# Side-chain swaps in a nanobody against an S24/S26 peptidase domain

The surface this nanobody covered combined nonpolar side chains on the target's strands, a helical stretch bearing arginines and alanines, and scattered charges around both. The target was a peptidase S24/S26A/S26B/S26C domain-containing protein from Pseudomonadota.

Target sequence: MPLYDVRAAAGHGSMVELEKVVDYLAFKRTWLHRELGASASDLYLIYVSGESMEPTLRAGDVILIDRRAAADVPHDGIYVMRMDSSLLVKRLQRLPGRRVKVSSDNQAYQPFELALDNGADDLAIIGRVVWTGRRV

Starting nanobody: QVQLQESGGGLVQAGGSLRLSCAASGITGDYLYMAWYRQTPGKQRERIAIIYSSGNINYVDSVKGRFTISRDDAKNTMYLQMNSLIPEDTAVYYCNLGLRRGLDVRRFWGRGTQVTVSS

Co-folded model of the target and the binder:
């Protein structure tokens, strides 16, 4: 699976339109199916940048993102989302009225709420984080 | 650019059927999903059906068994077959397209089509 460096794409300009493959990681197809219920085409593999999800995720961690969640937040969990031109990794909790509570596991960051179904292009759910790997 | 054109809305009696269409043009990227939303006055827009590029399909409980989403890949057109319509199905129905643009997902909306179910 191709590993993307979002840090390089999300520098000044904060756009995620650039797609730069910086490495590849191999996963068994049967493992992806059994453990994640997914095919490789459903998944993205990126580096984590920033500190907002510490201690759960650290900068340099590798995460698998399930793109099948790109339209909605079907479950509470950790998601990658775009806010304006910035890519964020956040914990989302479903609230009544198709709203979500957006929080960071790093307590230095304040939580906030969003509505998921506005027609504006200032918010997109990119996918759900379903796996992480870390060099220790 | 990306354009979505809905058709097939209108007035129908309760128990009747309608078929909505959404023709997509100007697609420049990887298709991820197409979806149908609906909105009644004073309420939030609700996603009622979605079809992913994988072929996976999901419905909201209120339409399961009555509505069927499908896609004609050759025509870049999505359909919503609505059977056993009830007055509560009265709404503006919107087509929604999700495209992959690199690592981002860009969403596009149709203008909506009115469906009115009379009792």
């Amino acid at each position: 699976m191709p590993l993307y460096d979002v840090r390089a794409a999300a520098g000044h300009g904060s756009m995620v339109e650039l797609e730069k493959v910086v490495d590849y990681l191999a996963f068994k197809r049967t493992w992806l199916h059994r453990e994640l219920g997914a095919s490789a085409s459903d998944l993205y593999l990126i580096y984590v940048s920033g500190e907002s999800m510490e201690p759960t995720l650290r900068a340099g961690d590798v995460i698998l993102i399930d793109r099948r969640a790109a339209a909605d937040v079907p479950h509470d969990g950790i998601y990658v989302m775009r806010m304006d031109s910035s890519l964020l990794v956040k914990r989302l909790q479903r609230l009544p009225g198709r709203r979500v509570k957006v929080s960071s596991d790093n307590q230095a960051y304040q939580p906030f709420e969003l509505a998921l179904d506005n027609g504006a292009d200032d918010l997109a759910i990119i996918g759900r984080v379903v796996w992480t790997g870390r060099r220790v | 650019q990306v354009q979505l054109q809905e058709s097939g809305g209108g007035l129908v009696q309760a128990g009747g059927s309608l078929r909505l269409s959404c023709a997509a043009s100007g697609i420049t990227g990887d298709y991820l999903y197409m979806a149908w939303y609906r909105q009644t006055p004073g309420k939030q827009r609700e996603r009622i059906a979605i079809i992913y590029s994988s072929g996976n399909i999901n419905y909201v409980d209120s339409v399961k068994g009555r509505f069927t989403i499908s896609r004609d890949d050759a025509k870049n057109t999505m359909y919503l077959q609505m059977n056993s319509l009830i007055p509560e199905d009265t709404a503006v129905y919107y087509c929604n397209l999700g495209l992959r643009r690199g690592l981002d997902v860009r969403r596009f909306w149709g203008r909506g089509t009115q469906v009115t179910v009379s009792s």

All structures and binding changes here were computed by structure prediction, not measured. Residues are numbered sequentially along each chain, not by an antibody scheme. Every swap was in the binder, and each variant was built on and compared with the template, the best design up to that point.

## Y52H and R106D

Binder Y52, in CDR2, packed on target R68 and hydrogen-bonded to its backbone. Binder R106, in CDR3, formed a salt bridge with target D121 but lay near the like-charged R82. Basically, Y52H with R106D left predicted binding about where it was, and the template stayed.

H52 kept only the packing, and D106 had no steady partner. New hydrogen bonds to target D42 and R67 may have offset the losses.

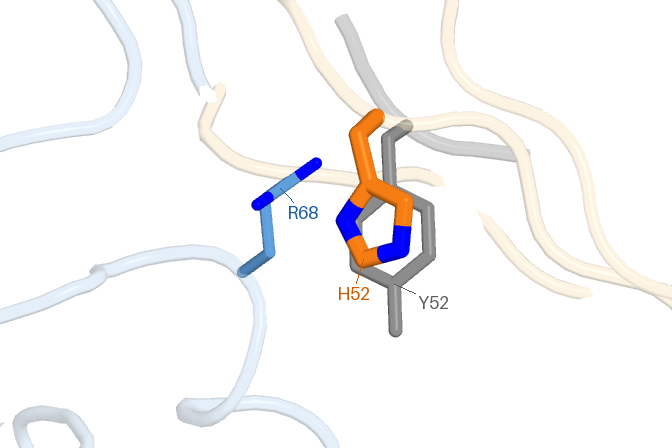
Y52H beside target R68, with the old side chain gray, the new one orange and target residues blue. Only one of the repeated predictions is pictured each time, with dashes for its possible hydrogen bonds; the text follows the consensus of the predictions, so the two can differ.

## L103D

Binder L103, in CDR3, packed against target V6, Y44 and I46. For L103D, the predicted outcome was a loss of affinity, and the swap was dropped.

The variant could not be placed reliably on the target. Aspartate is close to leucine in size, but burying its charge among nonpolar groups probably cost too much.

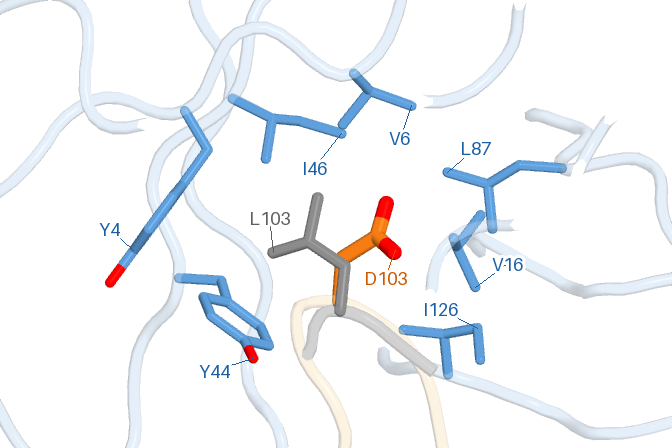
L103D laid onto the template's pose, near target V6, Y44, I46 and I126.

## R100H and L103D

Binder R100, in CDR3, lay against target R67 despite their matching charges, while L103 sat on the nonpolar patch. The model estimated that R100H with L103D diminished binding, so neither was kept.

The docking was uncertain. L103D had been harmful alone, so this pair said little about histidine at 100.

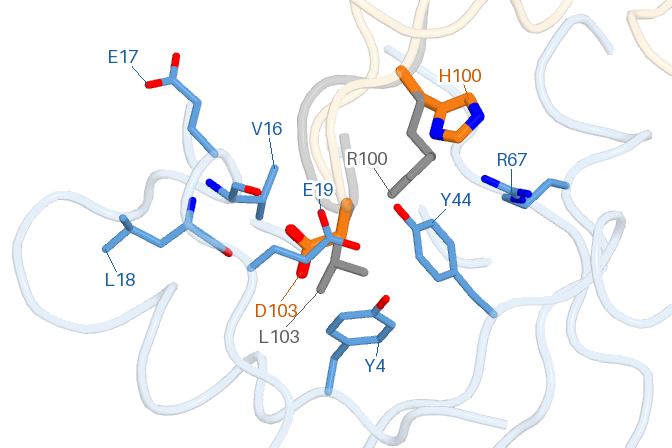
R100H and L103D laid onto the template's pose, near target E19, Y44 and R67.

## G102H and D104Y

In CDR3, the backbone of binder G102 hydrogen-bonded to target Y44, and binder D104 packed on target R82 in a salt bridge. Together, G102H and D104Y pushed predicted binding downward, and both were discarded.

No dependable binding geometry emerged. Histidine may have constrained the loop, and tyrosine could not supply the negative charge, but the two effects could not be separated.

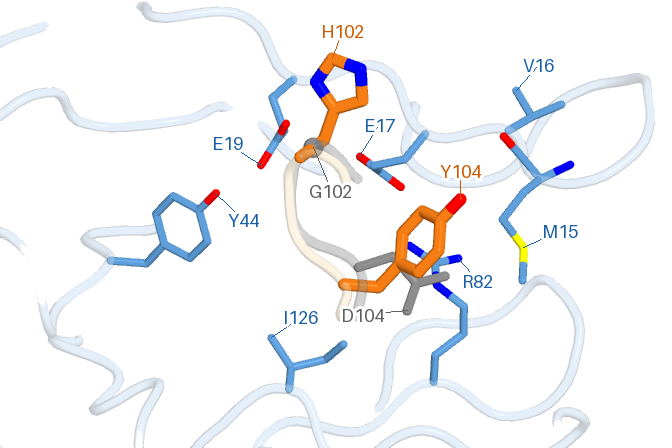
G102H and D104Y near target V16, Y44 and R82.

## Y33K and D104G

Binder Y33, in CDR1, rested on target A70 and A71, and D104 paired with target R82. The predicted result of Y33K with D104G was lower affinity, leaving the template unchanged.

The model did not settle on a placement. Lysine offers no flat face to the alanines and glycine has no charge for the arginine, so either swap could have been responsible.

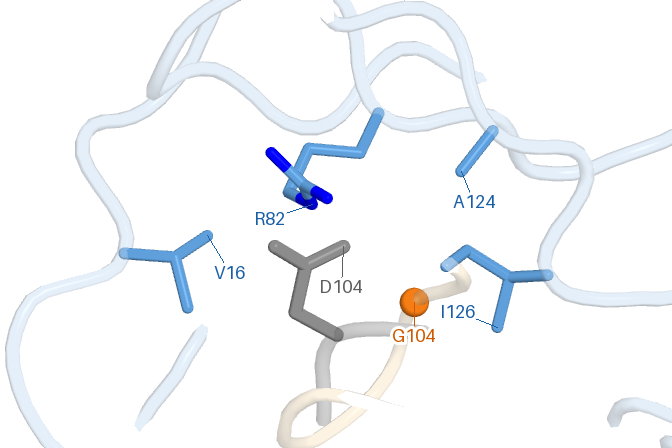
D104G near target V16, R82, A124 and I126.

## G102Y and D104I

These swaps again replaced the binder glycine bonded to target Y44 and the aspartate paired with target R82. By the model's estimate, G102Y with D104I weakened binding, and the pair was set aside.

The binder's position was again unclear. Isoleucine could pack against an arginine but not balance its charge, and tyrosine added bulk where there had been no side chain.

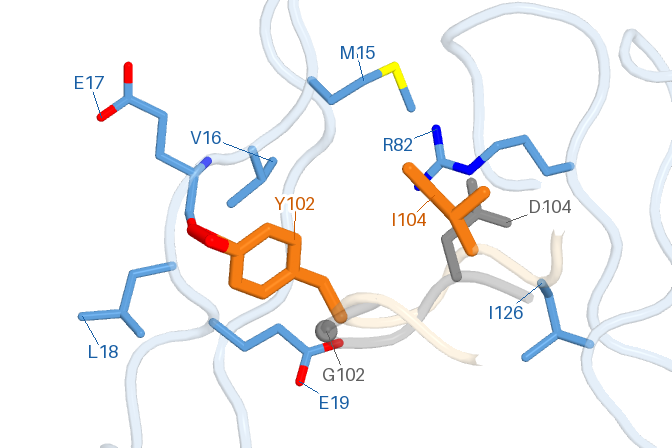
G102Y and D104I near target M15, V16, E19 and R82.

## G102A and R106N

Binder G102 met target Y44 through its backbone, and R106 bridged to target D121. In short, G102A with R106N moved predicted binding down, and the template stood.

There was no trustworthy complex to inspect. Position 106 had already lost its arginine at little net cost, which cast suspicion on the alanine without isolating it. Glycine permits backbone angles that even alanine disfavors.

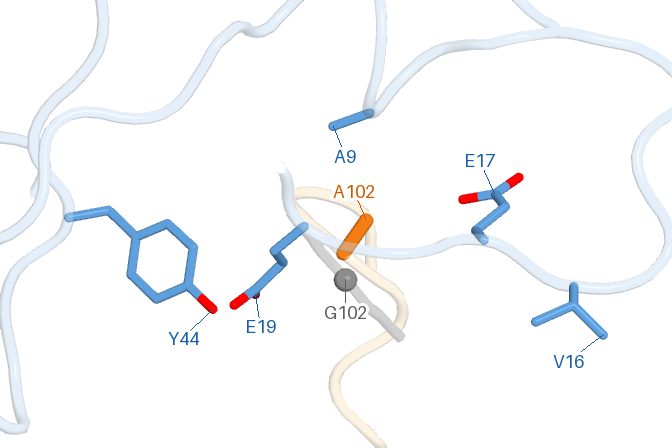
G102A near target V16, E17, E19 and Y44.

## D104T

Here only binder D104, the salt-bridge partner of target R82, was changed. For D104T, the prediction was a loss of affinity, and it was not retained.

The variant had no well-defined docking. Threonine is also small and polar, so the missing charge was the likeliest cause, consistent with the earlier neutral replacements at 104.

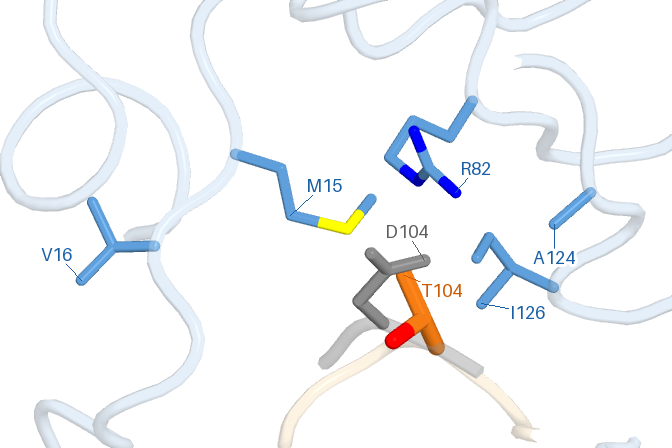
D104T near target M15, V16 and R82.

## R100E

Binder R100 pressed its positive charge against that of target R67. The model estimated that R100E boosted binding, and this variant became the template.

E100 formed a salt bridge with target R67 and a hydrogen bond to target Y44. Binder Y37 and R107 also gained hydrogen bonds to the backbone of target A71. Relief of the charge repulsion was the likely benefit, perhaps helped by the new pairing.

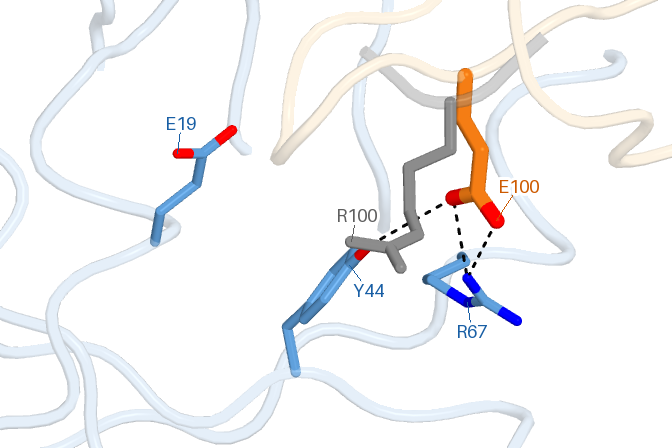
R100E beside target E19, Y44 and R67.

## E100V and V105Y

Binder E100 engaged target R67 and Y44, while V105, also in CDR3, packed on target A70 and I126. Taken together, E100V and V105Y drove predicted binding sharply downward, and the R100E template remained.

No convincing placement was found. Valine gave up the polar contacts at 100, and tyrosine may have been too large for the space at 105. Neither was tested alone.

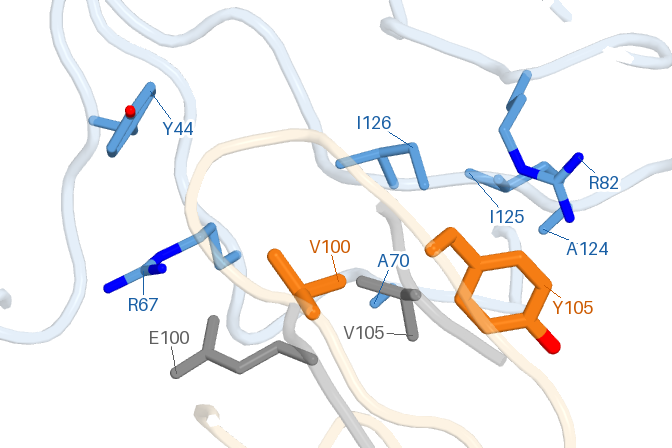
E100V and V105Y near target Y44, R67, A70 and I126.

## L32F and V105P

Binder L32, in CDR1, packed on target R67, and V105 lay against target A70 and I126. For L32F with V105P, the predicted outcome was a large loss of affinity, and the variant was dropped.

The modelled complex was unreliable. Proline restricts the backbone and removes its amide hydrogen, which may have distorted CDR3, although this pair could not apportion the loss.

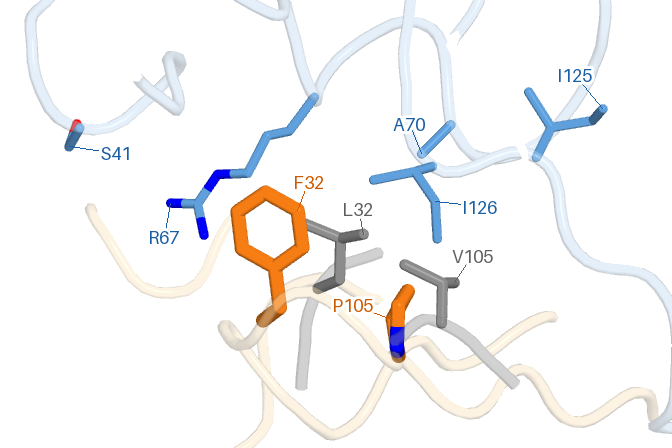
L32F and V105P near target S41, R67, A70 and I126.

## R107H

In the template, binder R107 of CDR3 hydrogen-bonded to the backbone of target A71 and formed a salt bridge with D117, while sitting near the target's positive R98. The model estimated that R107H did not appreciably change binding, so arginine stayed.

H107 only grazed target A70, N118 and I125. Shedding the repulsion, along with new hydrogen bonds to target D42 and D121, may have balanced the lost bonds.

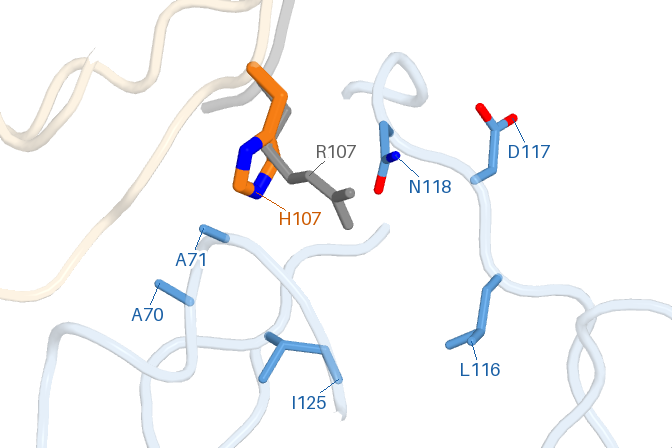
R107H near target A70, A71, D117 and N118.

## L103R and D104F

Binder L103 now lay among target V6, L18, Y44, I46 and I126, and D104 touched target G13 while pairing with R82. Basically, L103R with D104F sent predicted binding far down, and neither went forward.

The binder could not be docked with any certainty. The pair put a charge into the nonpolar patch and removed the one facing target R82, two kinds of change that had each hurt alone.

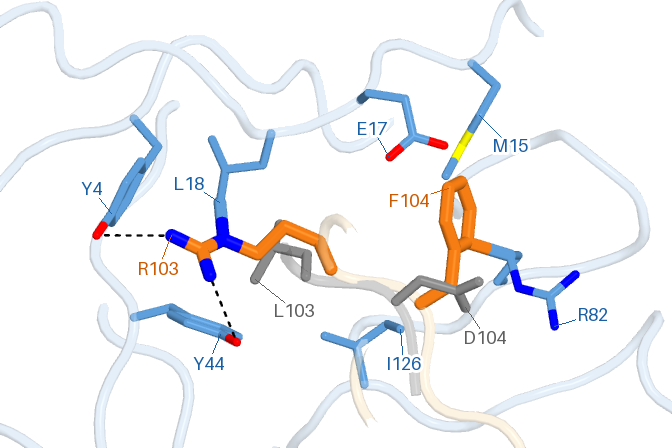
L103R and D104F near target L18, Y44, R82 and I126.

## N56S and E100N

Binder N56, in CDR2, brushed target D42 and R68, and E100 bonded to target Y44 and R67. The predicted outcome for N56S with E100N was a gain of affinity, giving a new template.

S56 stayed at the margin of target R68. N100 hydrogen-bonded to target R67, binder L103 gained packing and a backbone bond there, and binder S54 bonded to target D42. The bond from binder G102 to target Y44 disappeared. Neither swap could be credited alone, but position 100 evidently did not need a negative charge.

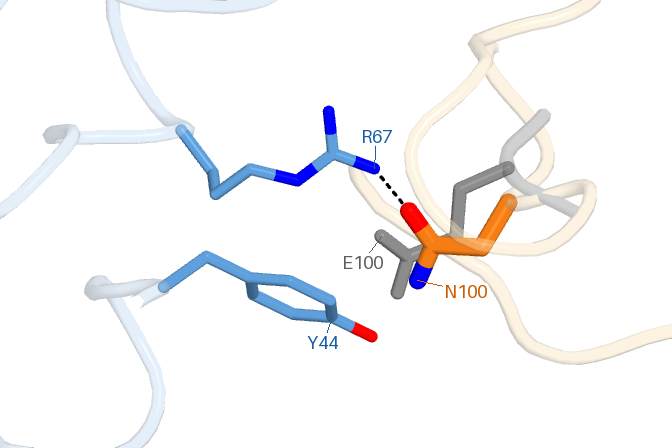
E100N beside target Y44 and R67.

## D104E and R106A

Binder D104 packed on target V16 and paired with R82, while R106 bridged to target D121 close to that same arginine. By the model's estimate, D104E with R106A strengthened binding, and both were carried forward.

E104 kept the salt bridge and extended its packing to target M15 and A124. A106 made no lasting contact, and binder S56 gained a hydrogen bond to target R68. The longer acid, the removal of a positive charge near target R82, or both could explain the gain.

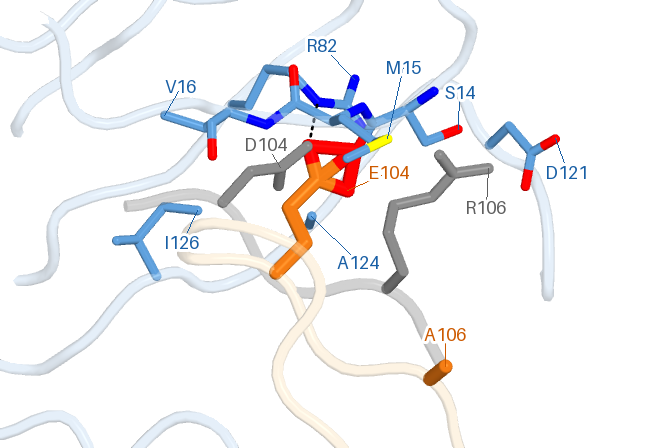
D104E and R106A near target M15, V16, R82, D121 and A124.

## G102W

In this template, binder G102 only skimmed target M15, V16 and R67. G102W nudged nothing upward: predicted binding fell, and glycine was retained.

W102 packed on target Y4, V6, E19 and Y44 and made backbone bonds to Y44 and R67, while binder L103 lost its contact with target L18. The added contacts did not explain the decline. A loop that favors glycine's flexibility would fit this and every other swap at 102.

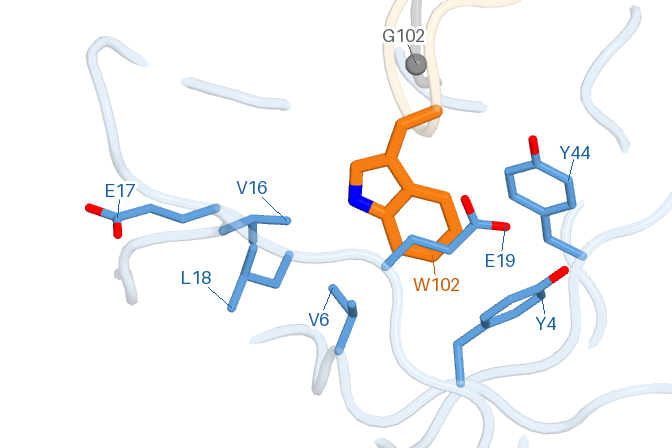
G102W near target Y4, V6, E19 and Y44.

## L32F and N100F

Binder L32 packed on target R67, and N100 hydrogen-bonded to it. For L32F with N100F, the predicted outcome was a large gain of affinity, and the variant became the template.

The binder shifted on the target. F100 packed on target R67 and A70, while F32 had no steady contact. In CDR1, binder D30 gained a salt bridge with target R67, and Y31 engaged target S41 and D42. Binder S56 lost its bond to target R68, and L103 lost its backbone bond to R67 and its packing on L18.

An aromatic face can suit an arginine, and F32 may have reshaped CDR1, but neither swap was isolated. The presence of L32F here made V105P the likelier cause of their earlier joint loss.

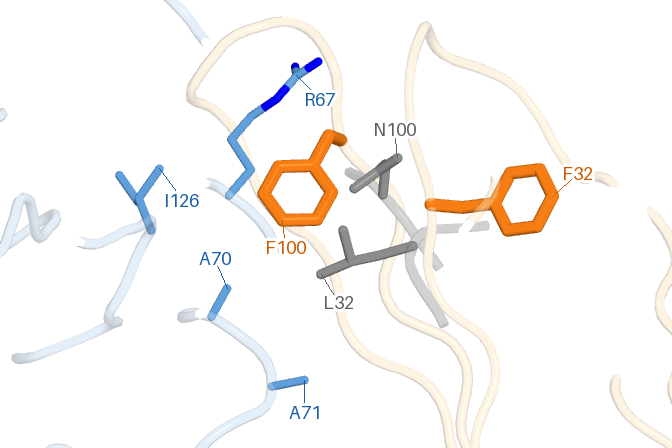
L32F and N100F near target R67, A70, A71 and I126.

## The resulting design

The best design carried L32F, N56S, R100F, D104E and R106A. It had a confidently modelled interface and was predicted to bind far better than the start.

Final nanobody: QVQLQESGGGLVQAGGSLRLSCAASGITGDYFYMAWYRQTPGKQRERIAIIYSSGSINYVDSVKGRFTISRDDAKNTMYLQMNSLIPEDTAVYYCNLGLFRGLEVARFWGRGTQVTVSS

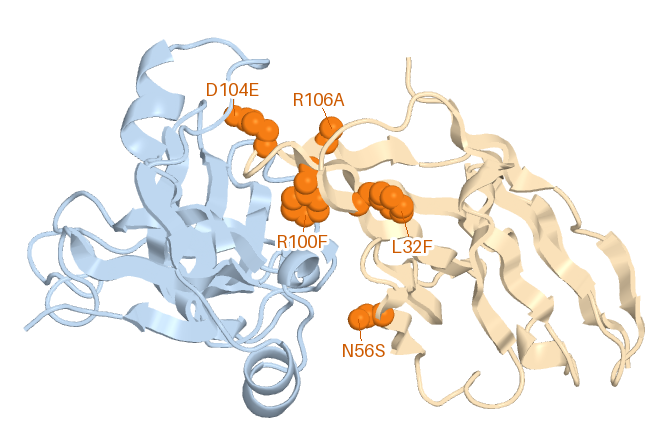
The final complex, with the target pale blue, the binder pale orange and side chains that differ from the start as orange spheres.

## What the predictions favored on this target

CDR3 carried the core of the interface. The predictions favored leucine at binder 103, which ended among target Y44, I46, I65, L87 and I126, and an acid at 104 facing target R82. Glycine at 102 and valine at 105 outperformed every variant that replaced them, although 105 was never changed alone.

Opposite target R67, the predictions favored moving away from arginine at binder 100. Glutamate helped alone, and asparagine and phenylalanine each appeared in improved pairs. The best arrangement put phenylalanine against target R67, with binder D30 supplying the countercharge. Around this core, binder Y31 and S54 bonded to target D42, Y33 covered target A70 and A71, and framework R47 paired with target D72. Binder positions 52, 106 and 107 appeared more forgiving.

The changes to avoid, on these predictions, were a charge at 103, a neutral residue at 104, any added side chain at 102 and, less certainly, tyrosine or proline at 105.